This review concerns acyl carrier protein, a bacterial target.

Target sequence: MMITQTIVNEALVDLLDLDETSLTPEARFEEIEGWDSVNALRLLVFLEREIGAKLDYNAYMACKTLGQLAQLTVEPVEVAS

Starting nanobody, numbered straight along its chain: QVQLQESGGGLVQPGGSLRLSCAASGSIDPIDLMGWYRQDPGKGRELVALILIDGNPKYAGSVKGRFTISRDNAKNTVYLEMSSLKPEDTAVYYCNAFQYKRRFGYGLFWGQGTQVTVSS

Every structure and every change in binding described here was computed, not measured.

### D54S, P57A, Y100I

The affinity conferred by D54S, P57A and Y100I was predicted to equal that of the starting design, which remained the current lead. In CDR2, D54 had paired its charge with the target's K54, and S54 lost that contact; A57 only grazed the target's Y57. In CDR3, Y100 had packed on the target's F46, R49 and E50 and hydrogen-bonded to E50. I100 gave up the hydrogen bond but reached V45, a nonpolar contact that may have offset the polar losses.

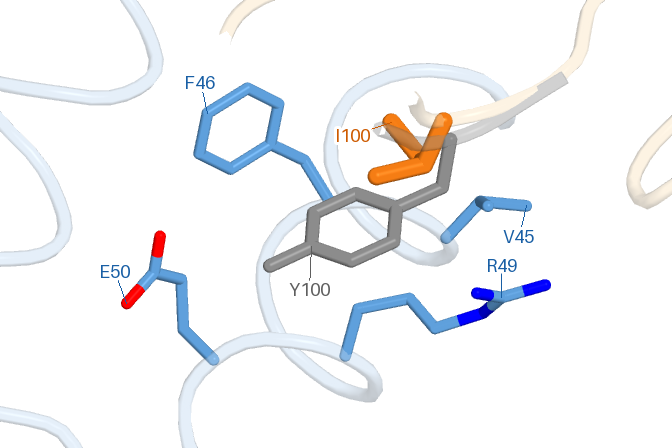
Close-up of Y100I, with the old side chain gray, the new one orange and the target's V45, F46, R49 and E50 blue. These views use one predicted model apiece and draw its polar contacts as dashes; the text follows the consensus of the predictions, so the two can differ.

### L33I, D54S, Y100I

Within the binder, the combined L33I, D54S and Y100I change was predicted to decrease affinity for the target by a wide margin, so the current lead stood. L33, in CDR1, had packed on the target's L41 and R42. The model could not place this variant reliably, so there are no new contacts to compare. D54S and Y100I had just been tolerated alongside P57A, but that does not make L33I the cause, and the result stays unexplained.

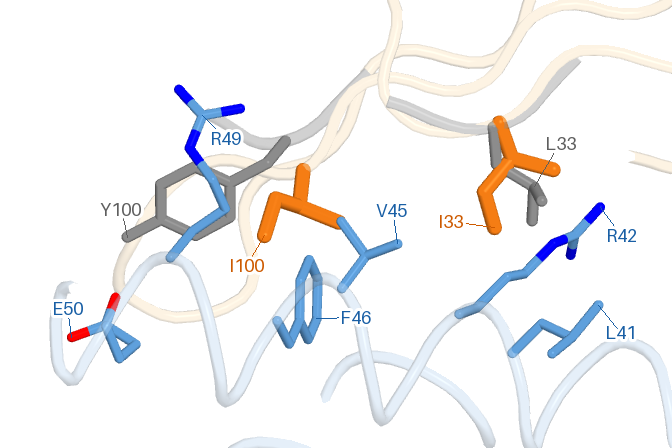
Close-up of Y100I and L33I, laid onto the earlier design's pose, with the target's L41, R42, V45, F46, R49 and E50.

### K58Q, G105K

K58Q and G105K together seemed to enhance predicted affinity, a plain gain, and the pair became the current lead. In CDR2, K58 had lain against the target's L41, whereas Q58 packed on S37. In CDR3, residue 105 made only slight contact with the target's F46 before and after. Glutamine may suit this spot because it puts no charge beside a nonpolar leucine, but the contacts explain little, and the two substitutions were not separated.

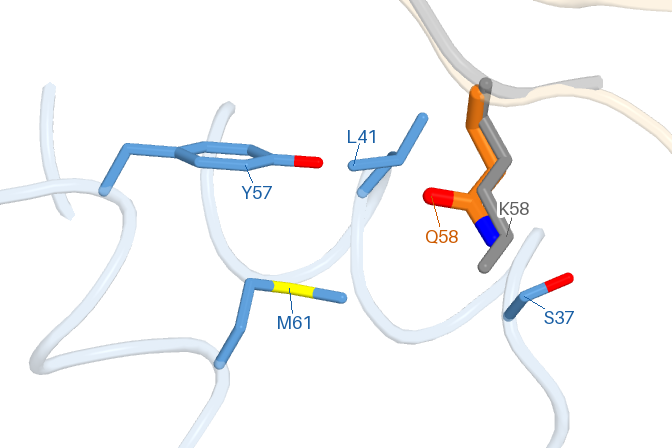
Close-up of K58Q, with the target's S37, L41, Y57 and M61.

### L108Q

L108Q / the target: no effect, by prediction, and the current lead was kept. L108, near the end of CDR3, had only brushed the target's R42; Q108 formed a hydrogen bond to it. Nearby, the binder's L52 gained packing on L41, while Q58 exchanged its contact with S37 for a hydrogen bond to the target's Y57. The polar gain at R42 was probably too small to matter.

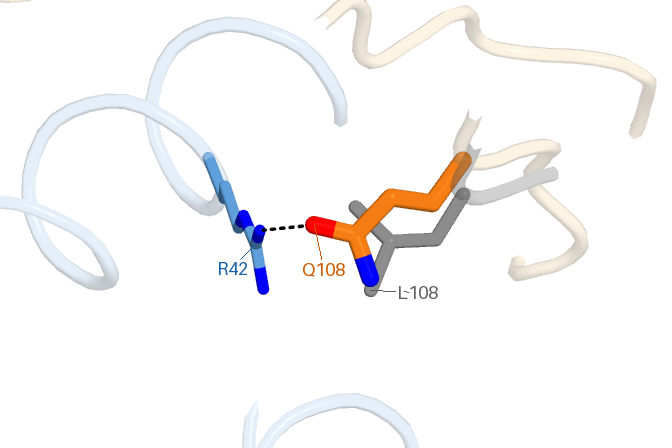
Close-up of L108Q, with the target's R42.

### D32M, D54E

The affinity conferred by D32M and D54E was predicted to trail that of the current lead, which was retained. D32, in CDR1, had packed on the target's V45 and formed a salt bridge with R49; M32 kept only the V45 contact. E54 still paired with K54 but came close to the target's E48, which has the same charge. The lost pairing and the new repulsion plausibly outweighed small gains elsewhere, including packing of L108 on R42, though the two substitutions cannot be ranked.

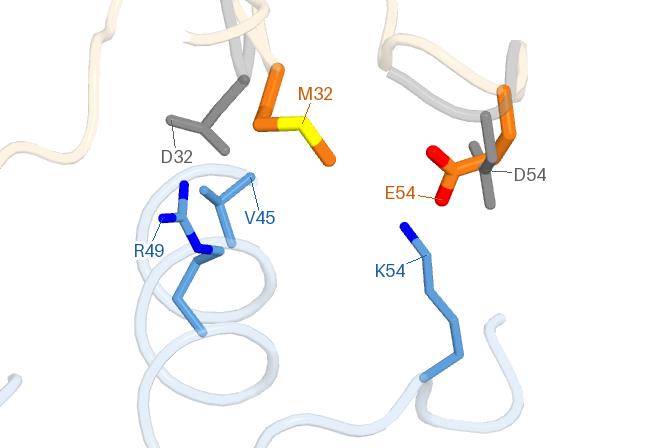
Close-up of D32M and D54E, with the target's V45, R49 and K54.

### F104Y, Y106W, L108F

Within the binder, the F104Y, Y106W and L108F change was predicted to decrease affinity for the target sharply, and the current lead stayed in place. All three positions lie in CDR3. F104 had packed on the target's I7, E10, A11 and D14, but Y104 kept only D14. W106 left L15 and F46, where Y106 had rested, and also moved to D14. F108 gained packing on R42. The likely cost was the loss of nonpolar contact at I7, A11, L15 and F46, but no single substitution can be blamed.

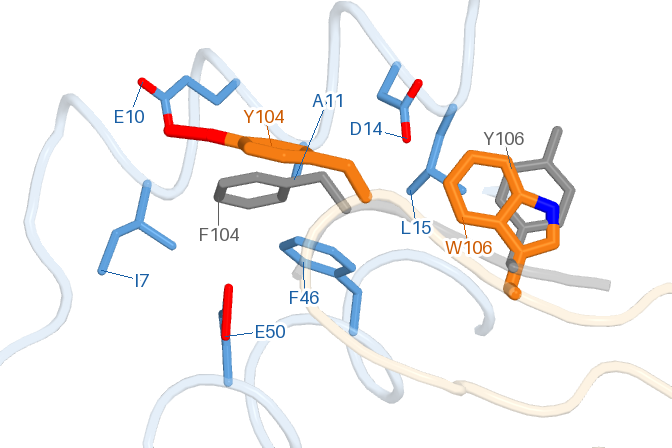
Close-up of F104Y and Y106W, with the target's I7, E10, A11, D14, L15, F46 and E50.

### L52Y, D54I, N96Q

L52Y, D54I and N96Q together seemed to diminish predicted affinity greatly, and the current lead was unchanged. In CDR2, L52 had packed on the target's Y57 and D54 had paired with K54; in CDR3, N96 had made slight contact with R42. The model found no dependable placement for the variant. Isoleucine cannot pair with K54, but serine could not either and was tolerated in the first variant, so that loss alone is a weak explanation.

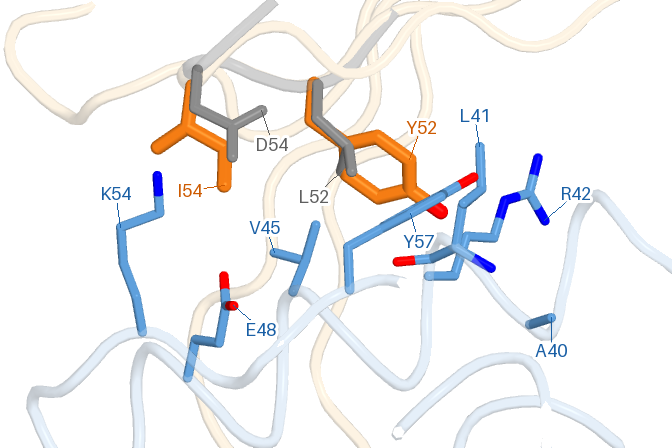
Close-up of L52Y and D54I, laid onto the earlier design's pose, with the target's A40, L41, R42, V45, E48, K54 and Y57.

### L33R, F98M, K105P

L33R, F98M and K105P / the target: strongly unfavorable, by prediction, and the current lead was not replaced. L33 had packed on the target's L41 and R42, and F98, in CDR3, on L15, R42, V45 and F46. K105 had barely met F46. No trustworthy pose emerged. One likely problem is that L33R sets a positive charge beside the target's own R42, but F98M also removed an aromatic ring, and the three effects cannot be separated.

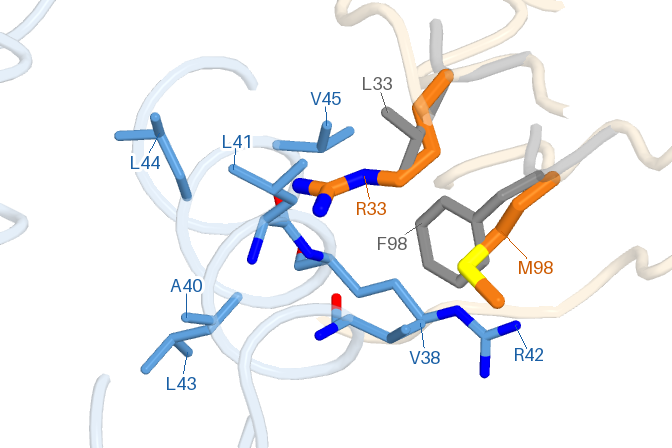
Close-up of F98M and L33R, laid onto the earlier design's pose, with the target's V38, A40, L41, R42, L43, L44 and V45.

### L50I, Y100K

The affinity conferred by L50I and Y100K was predicted to fall far below that of the current lead, which was kept. L50, in CDR2, had packed on the target's V38 and L41. Y100 had packed on F46 and R49 and hydrogen-bonded to E50. The variant could not be placed with confidence. Y100K would bring a positive charge near R49, a plausible penalty, though E50 is also close by, and the contribution of L50I is unknown.

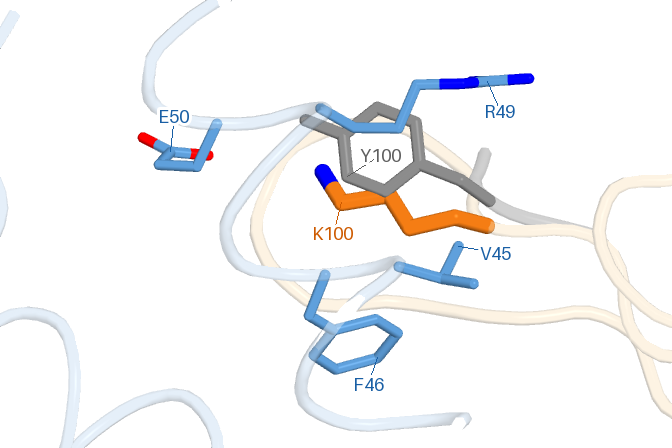
Close-up of Y100K, with the target's V45, F46, R49 and E50.

### Y106W

Within the binder, the Y106W change was predicted to decrease affinity for the target, this time with no other substitution involved. The current lead was retained. W106 packed on the same target residues as Y106 had, L15 and F46, but the neighboring F104 lost its contact with A11. The larger side chain may have disturbed the packing around it.

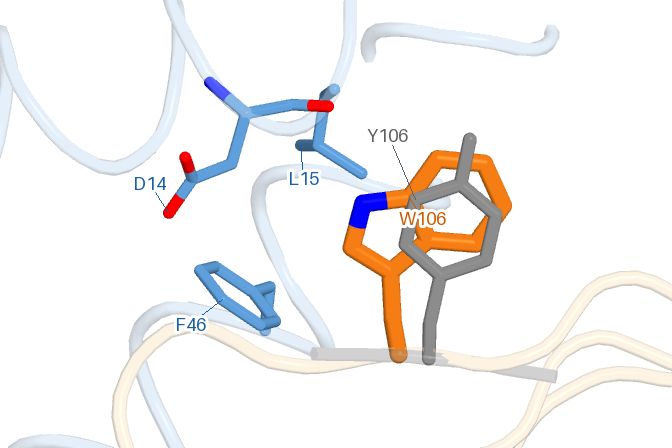
Close-up of Y106W, with the target's D14, L15 and F46.

### Y106G

Y106G seemed to diminish predicted affinity greatly, and the current lead stood. With no side chain, G106 had no lasting contact with the target. Other contacts went too: L33 with R42, F98 with F46, and the salt bridge between the binder's R103 and the target's E10. The Y106 ring probably helps hold this part of the interface together.

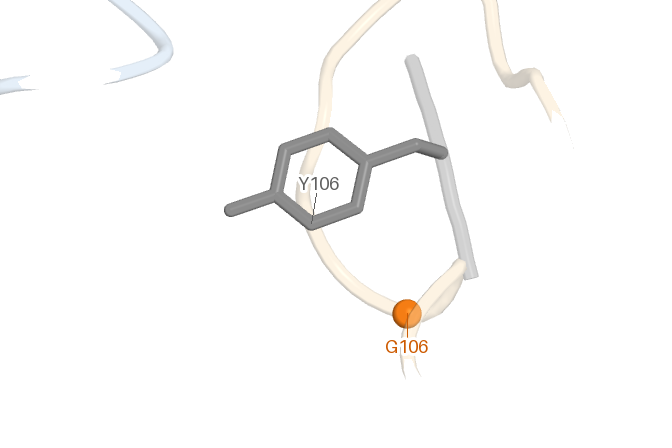
Close-up of Y106G, with the old binder laid onto the new pose; no target residue is close enough to be drawn.

### P57A

P57A / the target: favorable, by prediction, and a plain gain. The variant became the current lead. Residue 57 of the binder, in CDR2, made only slight contact with the target's Y57 before and after. The one recorded gain was next door, where Q58 formed a hydrogen bond to that tyrosine. This may have helped, but the same bond had appeared in variants that brought no gain, so the improvement is largely unexplained.

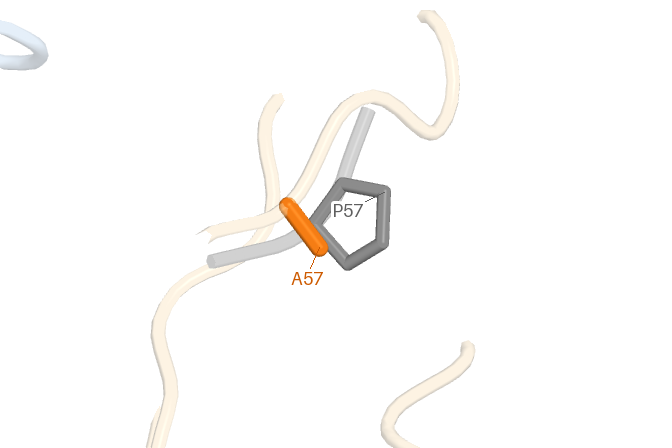
Close-up of P57A; no target residue is close enough to be drawn.

### Y100I, L108D

The affinity conferred by Y100I and L108D was predicted to equal that of the current lead, which stayed as it was. I100 again exchanged the hydrogen bond to E50 for packing on V45, keeping F46 and R49. D108 formed a salt bridge with the target's R42, while Y106 lost its contact with L15. The new charge pairing may have been balanced by these losses.

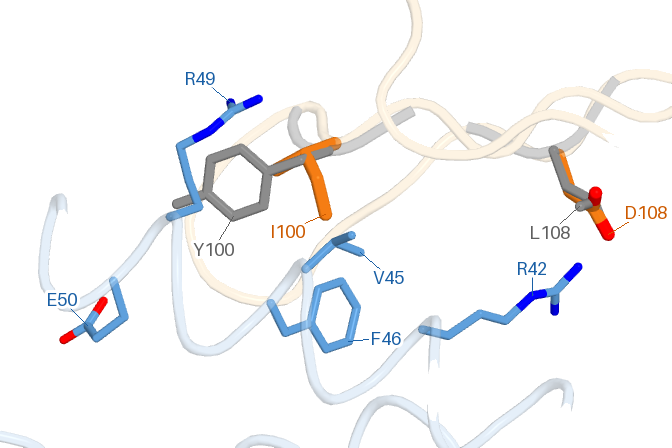
Close-up of Y100I and L108D, with the target's R42, V45, F46, R49 and E50.

### Y100F, R103S, L108F

Within the binder, the Y100F, R103S and L108F change was predicted to decrease affinity for the target, and the current lead was kept. F100 packed on F46, R49 and E50 but lost the hydrogen bond to E50. R103, in CDR3, had formed a salt bridge with the target's E10 and packed on E50; S103 managed only a hydrogen bond to E50. F108 gained packing on R42. Losing a positive charge that faced two acids is a likely cause, though not an isolated one.

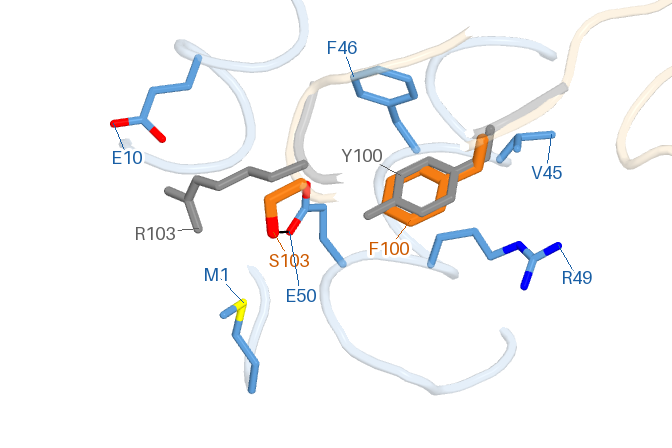
Close-up of Y100F and R103S, with the target's M1, E10, V45, F46, R49 and E50.

### N56Y, K105Y

N56Y and K105Y together seemed to diminish predicted affinity, and the current lead remained. N56, in CDR2, had packed on the target's Y57, and Y56 added L41. Y105 touched F46 as lightly as K105 had. Meanwhile, D54 lost packing on K54, Q58 its hydrogen bond to Y57, and F104 its contact with A11. The bulkier side chains may have cost more around them than they gained.

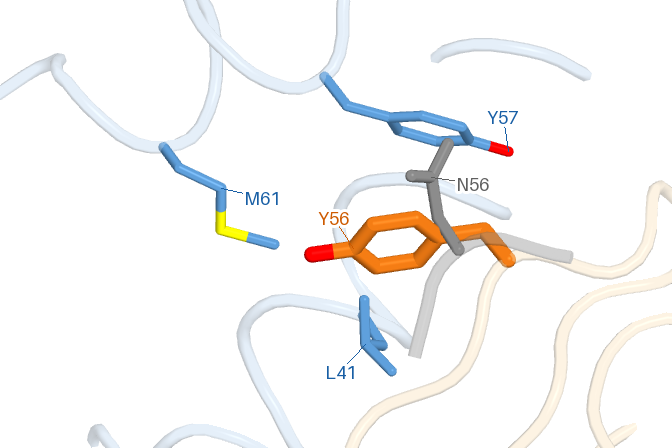
Close-up of N56Y, with the target's L41, Y57 and M61.

### L33I, I53T, Y100I

L33I, I53T and Y100I / the target: favorable, by prediction, and a plain gain. All three were carried forward in the new current lead. I33 packed on L41 and R42 and added V45. I100 also packed on V45, with F46 and R49, in place of the hydrogen bond to E50. T53, in CDR2, had no steady contact with the target, like I53 before it. K105 gained a salt bridge with D14, while F98 and Y106 both lost L15. Closer nonpolar packing around V45 is a reasonable explanation, but the substitutions were not tested apart.

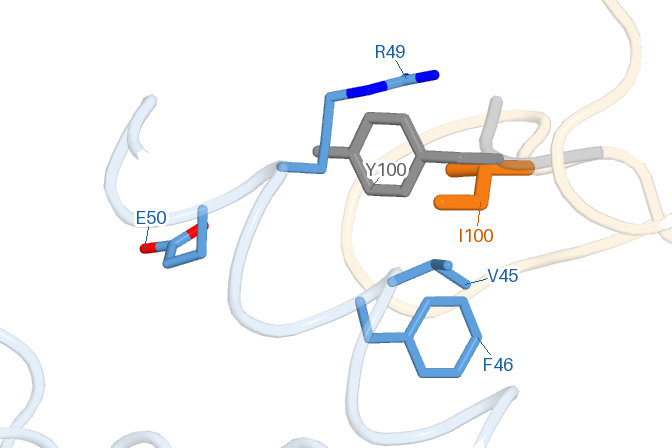
Close-up of Y100I, with the target's V45, F46, R49 and E50.

### L50F

The affinity conferred by L50F was predicted to trail that of the current lead by a wide margin, and the lead was kept. F50 packed on L41 and L44 instead of V38 and L41, and the whole pose shifted. The binder's Y37 gained contacts with S37 and V38, but D32 lost its salt bridge with R49, and I33 lost L41 and R42. The larger ring probably did not fit where leucine had.

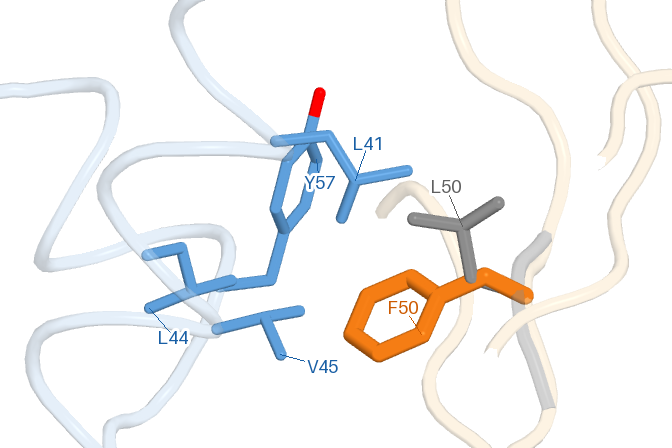
Close-up of L50F, with the old binder laid onto the new pose and the target's L41, L44, V45 and Y57.

### L50W

Within the binder, the L50W change was predicted to decrease affinity for the target greatly, leaving the current lead in place. W50 packed on V38 and L41, just as L50 had, and Y106 regained L15. However, F104 lost its contact with E50, and K105 its salt bridge with D14. Here too, excess bulk is the likeliest reason.

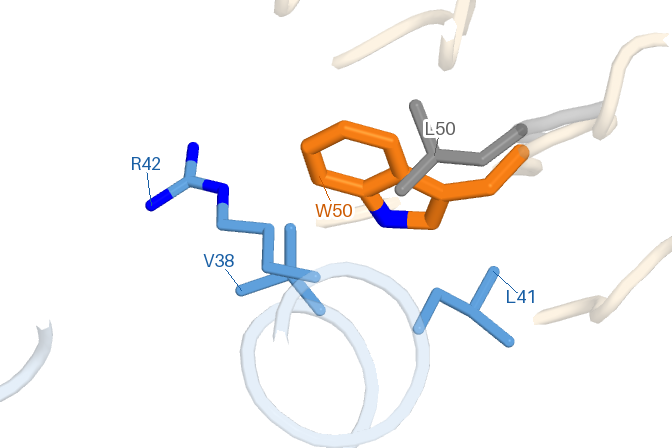
Close-up of L50W, with the target's V38, L41 and R42.

### The final design

The best design overall was the lead set by L33I, I53T and Y100I, which also carried K58Q, G105K and P57A. Its predicted affinity was far better than that of the starting nanobody, and its modelled interface was confident.

Final design: QVQLQESGGGLVQPGGSLRLSCAASGSIDPIDIMGWYRQDPGKGRELVALILTDGNAQYAGSVKGRFTISRDNAKNTVYLEMSSLKPEDTAVYYCNAFQIKRRFKYGLFWGQGTQVTVSS

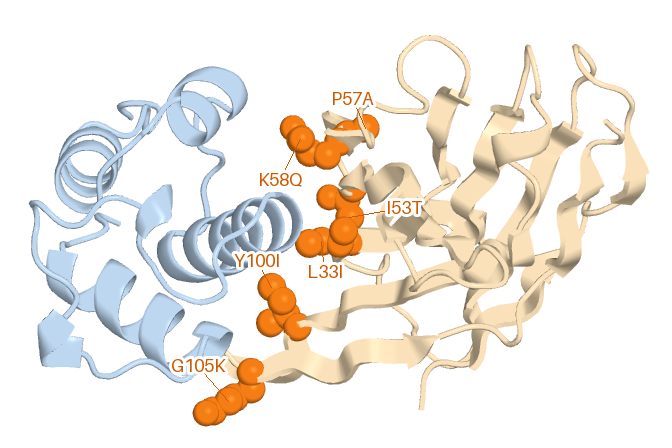
The whole final complex, with the target pale blue, the binder pale orange and the side chains that differ from the start shown as orange spheres.

### What this target wants from a binder

The predictions favor a nonpolar core ringed by matched charges. The core lies over the target's V38, L41, V45 and F46. At position 50 of the binder they favor leucine: phenylalanine and tryptophan, each tried alone, were far worse, and isoleucine fared badly beside Y100K. At position 106 they favor tyrosine, since tryptophan alone was worse and glycine much worse. F98 and F104 are best left as phenylalanine, although their replacements were tested only in combinations.

Positions 33 and 100 can take isoleucine, but context matters: the same pair appeared in one strongly unfavorable variant and in the final design. Arginine at 33 and lysine at 100 are poor bets, though neither was tested alone.

Around the core, the favored charges oppose the target's own. D32 faces R49, D54 faces K54, R103 faces E10 and E50, and K105 faces D14. The evidence for each is indirect, and D54S was once tolerated. At the edge, alanine at 57 helped by itself, glutamine at 58 helped alongside G105K, and polar substitutions at 108 changed little. What to avoid is extra bulk at 50 and 106, and like charges near R42 or E48.